Designing a minibinder against a YhcH/YjgK/YiaL family protein

The target, a YhcH/YjgK/YiaL family protein from Spirochaetia, has this sequence: MLFDVLDTMEWYIPLYPLMRQVIGIMDRSLPHDDEPGQYLVDGIKYEVLSYANGKDAEIQQAREDQMHIVLEGEELISLQEDKDPSVVLIATEGRFVIFKAGEYYKSSLQVGSSNVVKKVVFTLTQPQS

The starting binder has 68 residues: NRLHRPLAIVPVTDNPAVYRPLLAVIEDYIRKVRAAGDSENARKLVARLEDAYDELLEDYERVVAANQ

The two are predicted to dock like this:
């Protein structure tokens, strides 16, 4: 898991070549204007999600290396090790989280009184870069 | 002390066993970035990951010492 600021996305191109496409899509504000759903743009897959945060959430597993960016609101994210939290962070606008394939996490967790989030999830391990 | 560090991994447990997998993941990222080449972006990212590793290692050592 990586947690960093959007201003550093270019630094991640050597690790994730598809970051070039993420930057291009974000610069056009496509996910901000998109309705919730699944998209394939410039050869990269992304999903736009909008939901209410809760006091608990189901454990999820990253199937592929994937990048989460909060577009509106905030959520608490918890990296899970053997059903227990190992890392807890607040995902807000201007930051990203990258989960490595196989990592377990919870998202959609409530932060204070803010209970609604819109986010985008990019799949970073596309065939043919 | 509220730090707005760009790359932050903050464990929520006093269990030292949680730190070893986190350290290993950062080492793997560093290896992958170095294998991709020696660009300016790669050097910046390696430096950032090394700082995150060192901070996490300091926390790990503190937790191990506290369990004496």
């Amino acid at each position: 898991m990586l947690f960093d600021v959007l201003d550093t996305m270019e630094w991640y191109i050597p690790l994730y070549p598809l970051m070039r496409q993420v930057i291009g899509i974000m610069d056009r504000s496509l996910p901000h204007d998109d309705e919730p759903g699944q998209y394939l743009v410039d050869g990269i897959k992304y999903e736009v999600l909008s939901y209410a945060n809760g006091k608990d959430a189901e454990i999820q597993q990253a199937r592929e290396d994937q990048m989460h960016i909060v577009l509106e609101g905030e959520e608490l994210i918890s990296l899970q090790e053997d059903k227990d939290p190992s890392v807890v962070l607040i995902a807000t606008e201007g930051r990203f989280v990258i989960f490595k394939a196989g990592e377990y996490y919870k998202s959609s967790l409530q932060v204070g009184s803010s209970n609604v989030v819109k986010k985008v999830v990019f799949t970073l391990t596309q065939p043919q870069s | 002390n509220r730090l707005h560090r760009p790359l932050a991994i903050v464990p929520v447990t006093d269990n030292p066993a949680v730190y070893r997998p986190l350290l290993a993941v950062i080492e793997d990222y560093i290896r992958k970035v170095r294998a991709a080449g020696d660009s300016e972006n790669a050097r910046k990212l390696v430096a950032r990951l090394e700082d995150a590793y060192d901070e996490l290692l300091e926390d790990y050592e503190r937790v191990v010492a506290a369990n004496q």

The binder's opening loop runs along target strands that carry F3, D4, S86 to V88 and R95. Its two helices cover a largely nonpolar patch formed by the target's W11, Y12, P14 and L15, with target E81 and K100 near the first helix. All structures and binding effects here are computed predictions, not measurements. Each design makes substitutions in the best binder so far, called the reference, and is compared with it.

Is V12->I, V18->A, P21->I and Y29->F bad news for predicted binding? Yes, very bad news. At binder position 12, isoleucine loses valine's backbone hydrogen bond with target S86 and its packing against P85 and S86. F29 still lies against the target's L2 and L15 but has no hydroxyl to bond with the M1 backbone. Either loss could outweigh the contact that binder I21 makes with target E81.

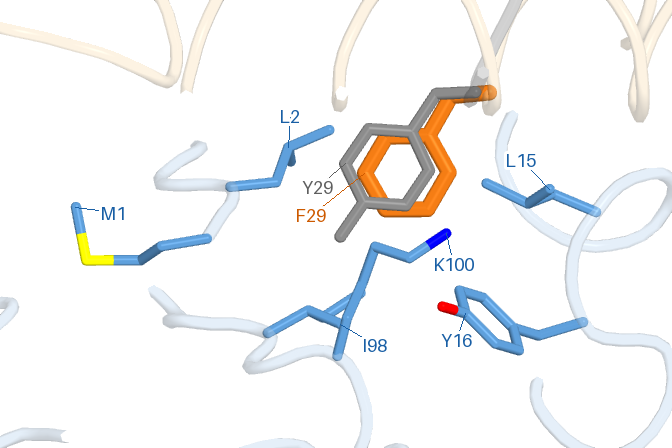
Y29->F near target M1, L2, L15 and K100, with the old side chain gray, the new one orange and target residues blue. Each close-up shows one of several predicted models, with close polar atoms joined by dashes; the text goes by what most predictions agree on, which may be fewer bonds.

How is binding affected by L22->W, S39->Y, N41->W and K44->F? Very negatively, in the prediction, with no reliable placement of the binder. In the reference, binder L22 meets target V87, N41 bonds to the target's E10 backbone, and K44 lies against target W11. These aromatic replacements may be too bulky.

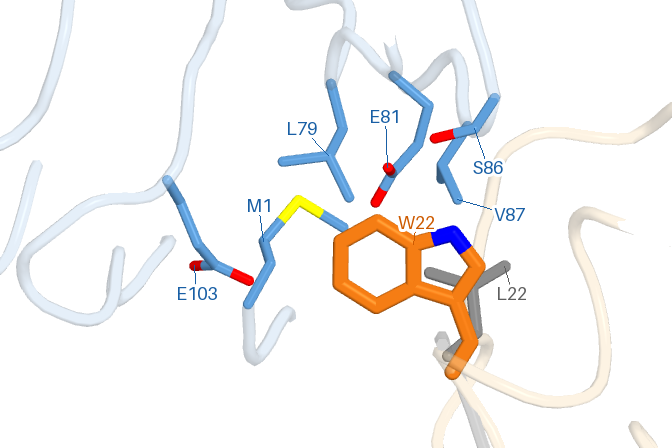
L22->W laid onto the reference pose, near target L79, E81 and V87.

What do P11->I, V25->L, S39->T and L49->D do to complex formation? It is predicted to be strongly disfavoured, and no dependable pose emerges. All four original residues only graze the target, so contacts explain little. Aspartate in place of the second helix's L49 might disturb the binder's own fold.

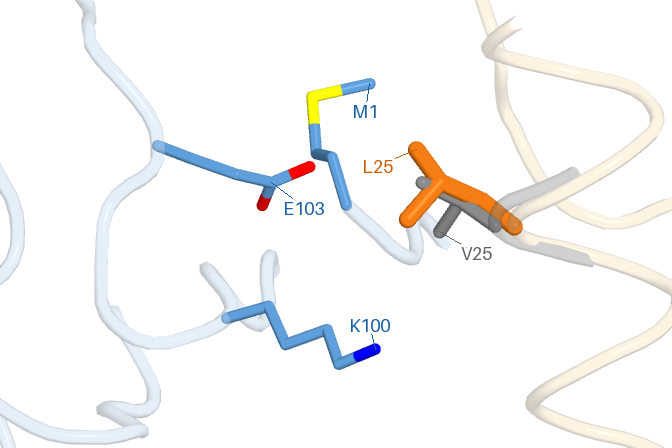
V25->L overlaid on the reference pose, beside target M1, K100 and E103.

Are A8->G and K32->I bad news for binding? No, the prediction is good news, and this design becomes the reference. Binder K32 rests on target L15 but puts its positive charge near target K100. Isoleucine keeps the nonpolar contact without the repulsion, a plausible source of the gain, though the glycine, still just brushing target F3, may contribute. The binder's P6 loses its backbone bond to target R95.

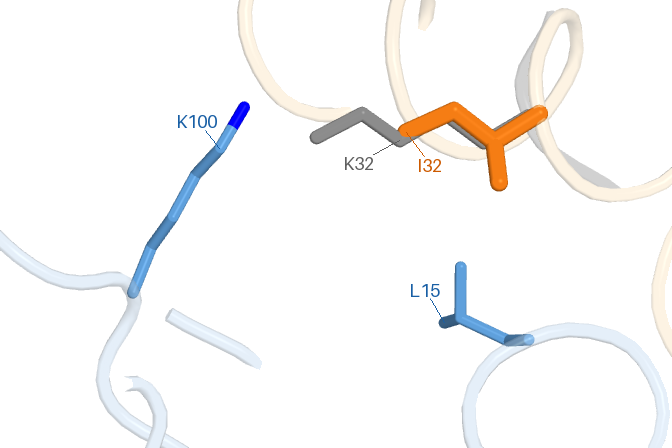
K32->I beside target L15 and K100.

How does binding respond to V18->K, P21->V, A36->L and L45->I? The predicted effect is strongly negative, leaving no trustworthy pose. Binder L45 normally sits against target W11, Y12 and L15, and A36 against target P14. A differently branched side chain at 45 or a larger one at 36 may spoil that fit.

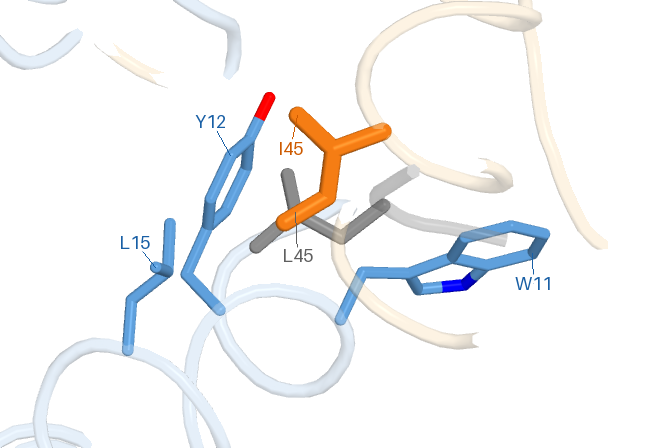
L45->I near target W11, Y12 and L15.

What is the outcome of L7->I, P11->V, Y29->W and L45->F for the complex? Its formation is predicted to be heavily disfavoured, with the binder's position uncertain. In the reference, binder L7 and Y29 both touch target L2, while Y29 and L45 share target L15. The replacements are hydrophobic, which suggests that shape matters as well as chemistry.

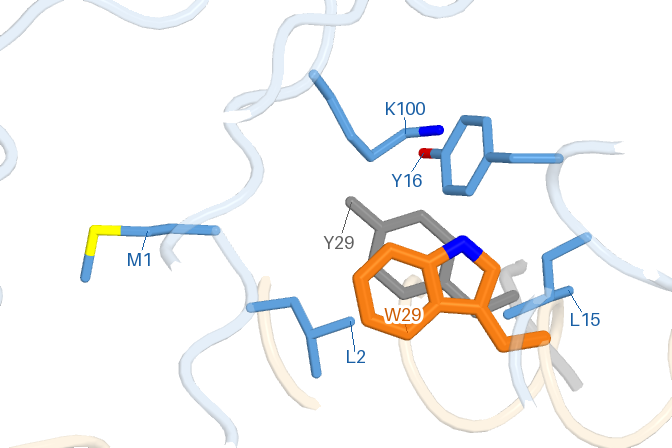
Y29->W near target M1, L2, L15 and Y16.

Do P21->R, V33->A, R48->A and A52->L spell bad news? Yes, predicted binding is worse. Binder R21 gains a salt bridge to target E81, but A48 gives up the one to target D4, and A33 no longer reaches target L15. Binder L52 makes no lasting contact. This design alone cannot say which change is costly.

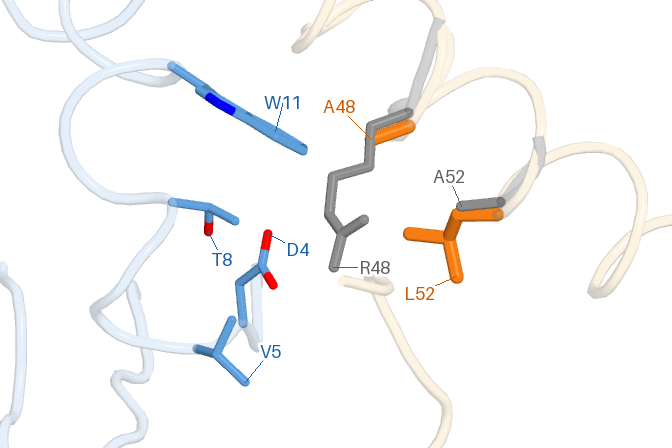
R48->A and A52->L near target D4 and W11.

How is binding affected by L3->A, P21->R, V25->T and N67->Q? Positively, by prediction, making this the new reference. Arginine at binder position 21 again turns simple packing against target E81 into a salt bridge, and removing a helix proline may help too. Binder T25 only skims the target, and A3 and Q67 have no steady contact. The arginine is the likeliest contributor, but is not tested alone.

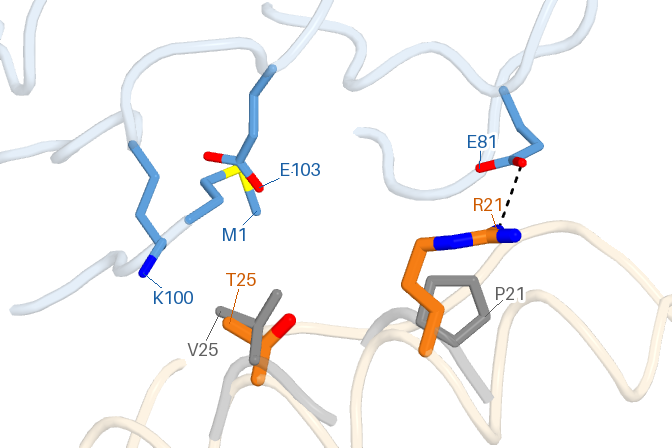
P21->R and V25->T near target M1, E81, K100 and E103.

What happens to complex formation with P6->G, R21->V, I32->E and L49->I? It is predicted to be about unaffected, so the reference stays. The binder loses its salt bridge to target E81, while its E32 forms one with target K100 and still touches L15. These effects may cancel. Binder I9 also slips off target M1 and V87.

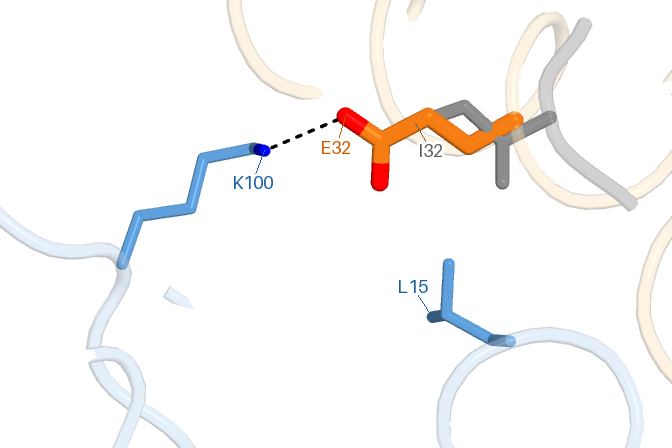
I32->E beside target L15 and K100.

Is the set V10->P, Y29->E, A36->L and R48->I bad news? Yes, predicted binding is far worse, with no credible pose. Glutamate at binder position 29 would put a charge where an aromatic ring covers target L2 and L15. Leucine at 36 may crowd target P14, and isoleucine at 48 cannot pair with target D4.

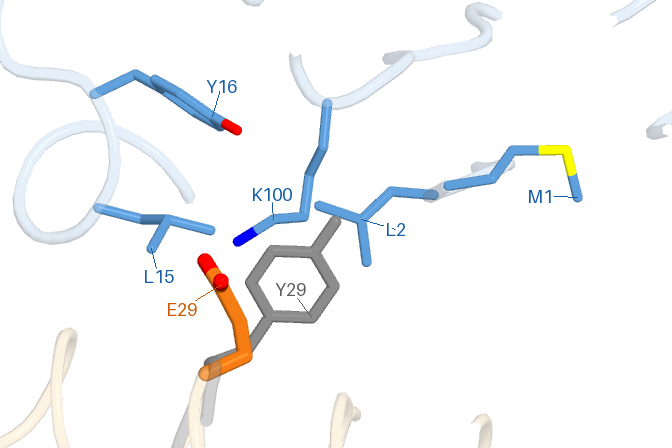
Y29->E laid onto the reference pose, near target L2, L15 and K100.

How does binding fare with G8->A, R48->A, A52->L and E55->D? It is predicted to improve, and this design takes over as the reference. Binder A48 loses the salt bridge to target D4 and only brushes W11, while L52 just reaches target L2. Binder P6 regains its backbone bond to target R95 and packs against V5, perhaps helped by the restored A8. The D4 bridge thus seems dispensable, which makes V33->A the main suspect in the earlier design sharing R48->A and A52->L, although the backgrounds differ.

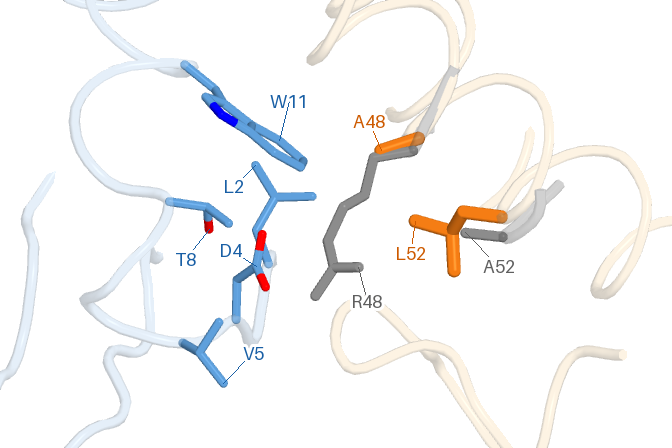
R48->A and A52->L near target L2, D4 and W11.

What do L7->A, L22->Q, A42->P and L52->I mean for complex formation? It is predicted to be strongly disfavoured, and the binder finds no clear pose. Alanine at 7 removes most of a side chain that rests on target D4. Proline at 42, a position facing target P14, could distort the binder's second helix.

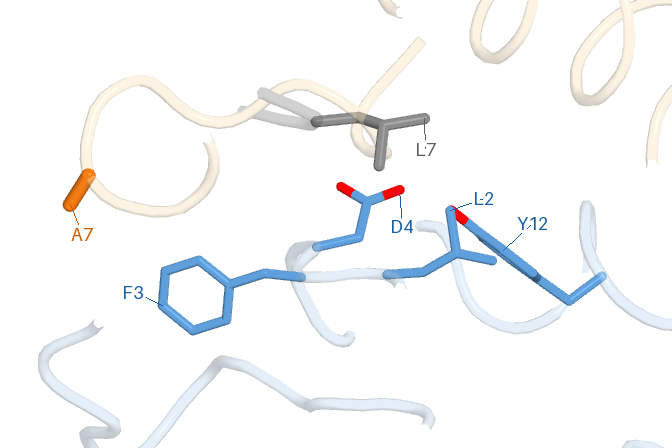
L7->A overlaid on the reference pose, near target L2, F3, D4 and Y12.

Are L22->N and A48->I bad news for predicted binding? Yes, very much so. Binder I48 packs against target W11, but N22 gives up leucine's light contact with target L79 and V87. The binder's loop also loses its hold on target V5, R95 and P85, despite new contacts elsewhere. L22 may help support the loop, though the two substitutions cannot be separated.

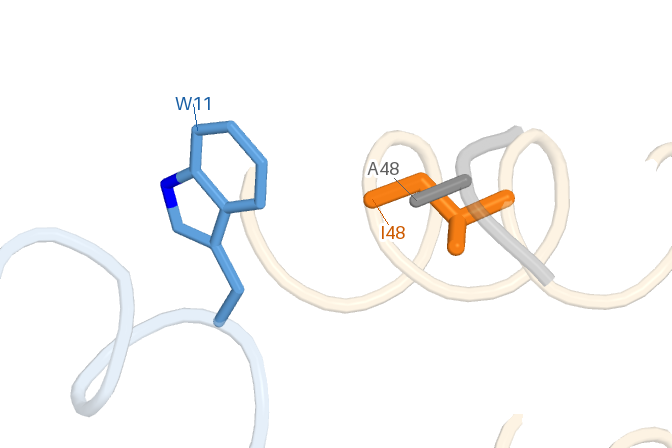
A48->I beside target W11.

How is binding affected by A3->L and V46->I? It isn't, really, according to the prediction, and the reference is kept. Neither binder position has a steady target contact before or after.

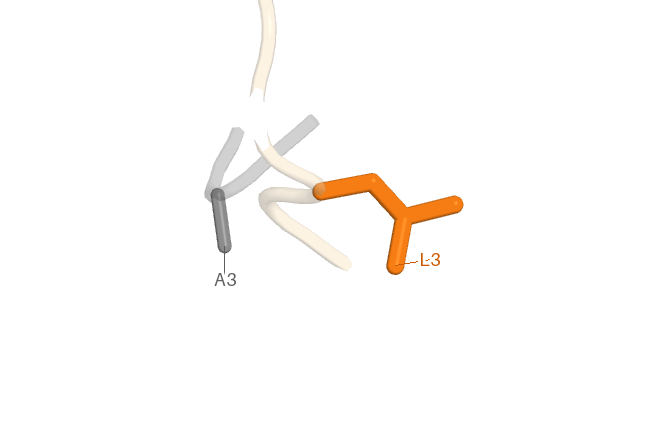
A3->L, with no target residue near enough to draw.

What do V10->S, L22->D, Y29->F and V33->E do to the complex? Its formation is predicted to be greatly disfavoured, and the binder adopts a different pose. Binder F29 and E33 leave target L15 for a surface around target L76 and S108, while D22 pairs with target R95. Placing acids at the nonpolar positions 22 and 33 may make the original fit untenable.

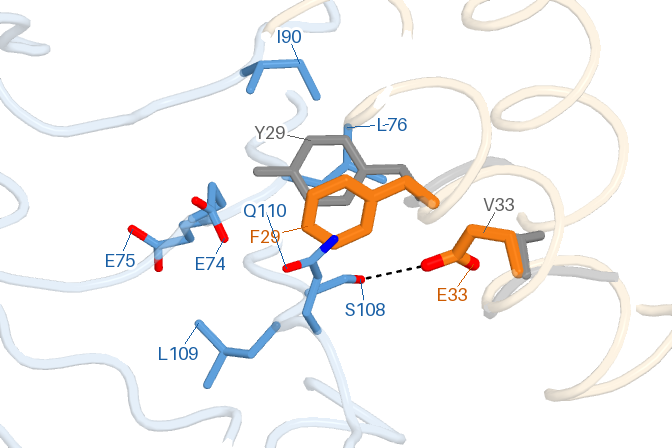
Y29->F and V33->E near target L76, I90 and S108, with the old binder laid onto the new pose.

Is the combination L7->E, L22->Q, I32->L and A36->F bad news? Yes, the predicted loss is large. Binder E7 gains a salt bridge to target R95 and a backbone bond with target F3, but binder P6 loses its contacts with target V5 and R95. Binder L32 and F36 still meet target L15 and P14. The loop's rearrangement or the loss of L22 could be responsible.

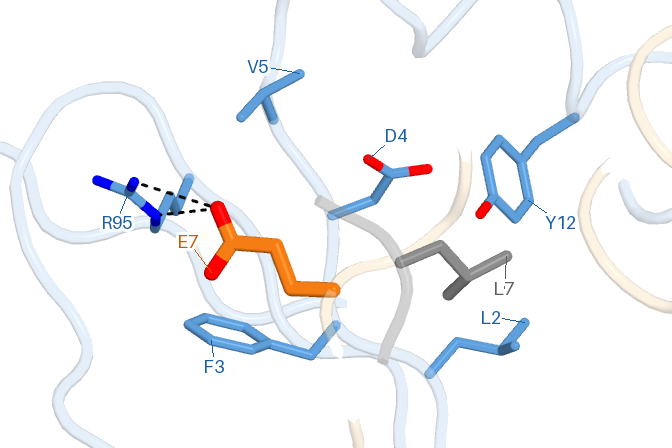
L7->E near target F3, D4, V5 and R95.

The best design overall is the one made with G8->A, R48->A, A52->L and E55->D. Relative to the start, it carries L3->A, P21->R, V25->T, K32->I, R48->A, A52->L, E55->D and N67->Q. It is predicted to bind far better, with a confidently modelled interface.

Its sequence is: NRAHRPLAIVPVTDNPAVYRRLLATIEDYIRIVRAAGDSENARKLVAALEDLYDDLLEDYERVVAAQQ

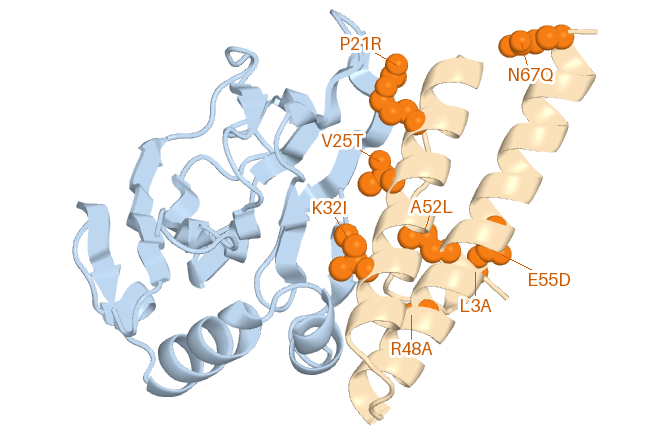
The whole final complex, with the target pale blue, the binder pale orange and side chains that differ from the start as orange spheres.

What does this target want from a binder? The predictions favour nonpolar cover for its helical patch: binder Y29, I32 and V33 on target L15, L45 on target W11, Y12 and L15, and small A36 and A42 against target P14. Binder N41 adds a hydrogen bond to the target's E10 backbone, and K44 lies along W11. In the loop, they favour binder P6 and V12, whose backbones bond to target R95 and S86, with L7 and I9 resting on target D4 and V87.

Around the edges, the favoured charges are complementary: binder R21 with target E81, and binder D28 with target K100. Isoleucine at 32 appears preferable to lysine, and glutamate seems tolerated, while position 48 needs no salt bridge. The predictions argue against polar replacements for L22, shrinking or charging V33, enlarging A36, and altering L7, Y29 or L45. Each of these was tried alongside other substitutions, so the warnings are inferences.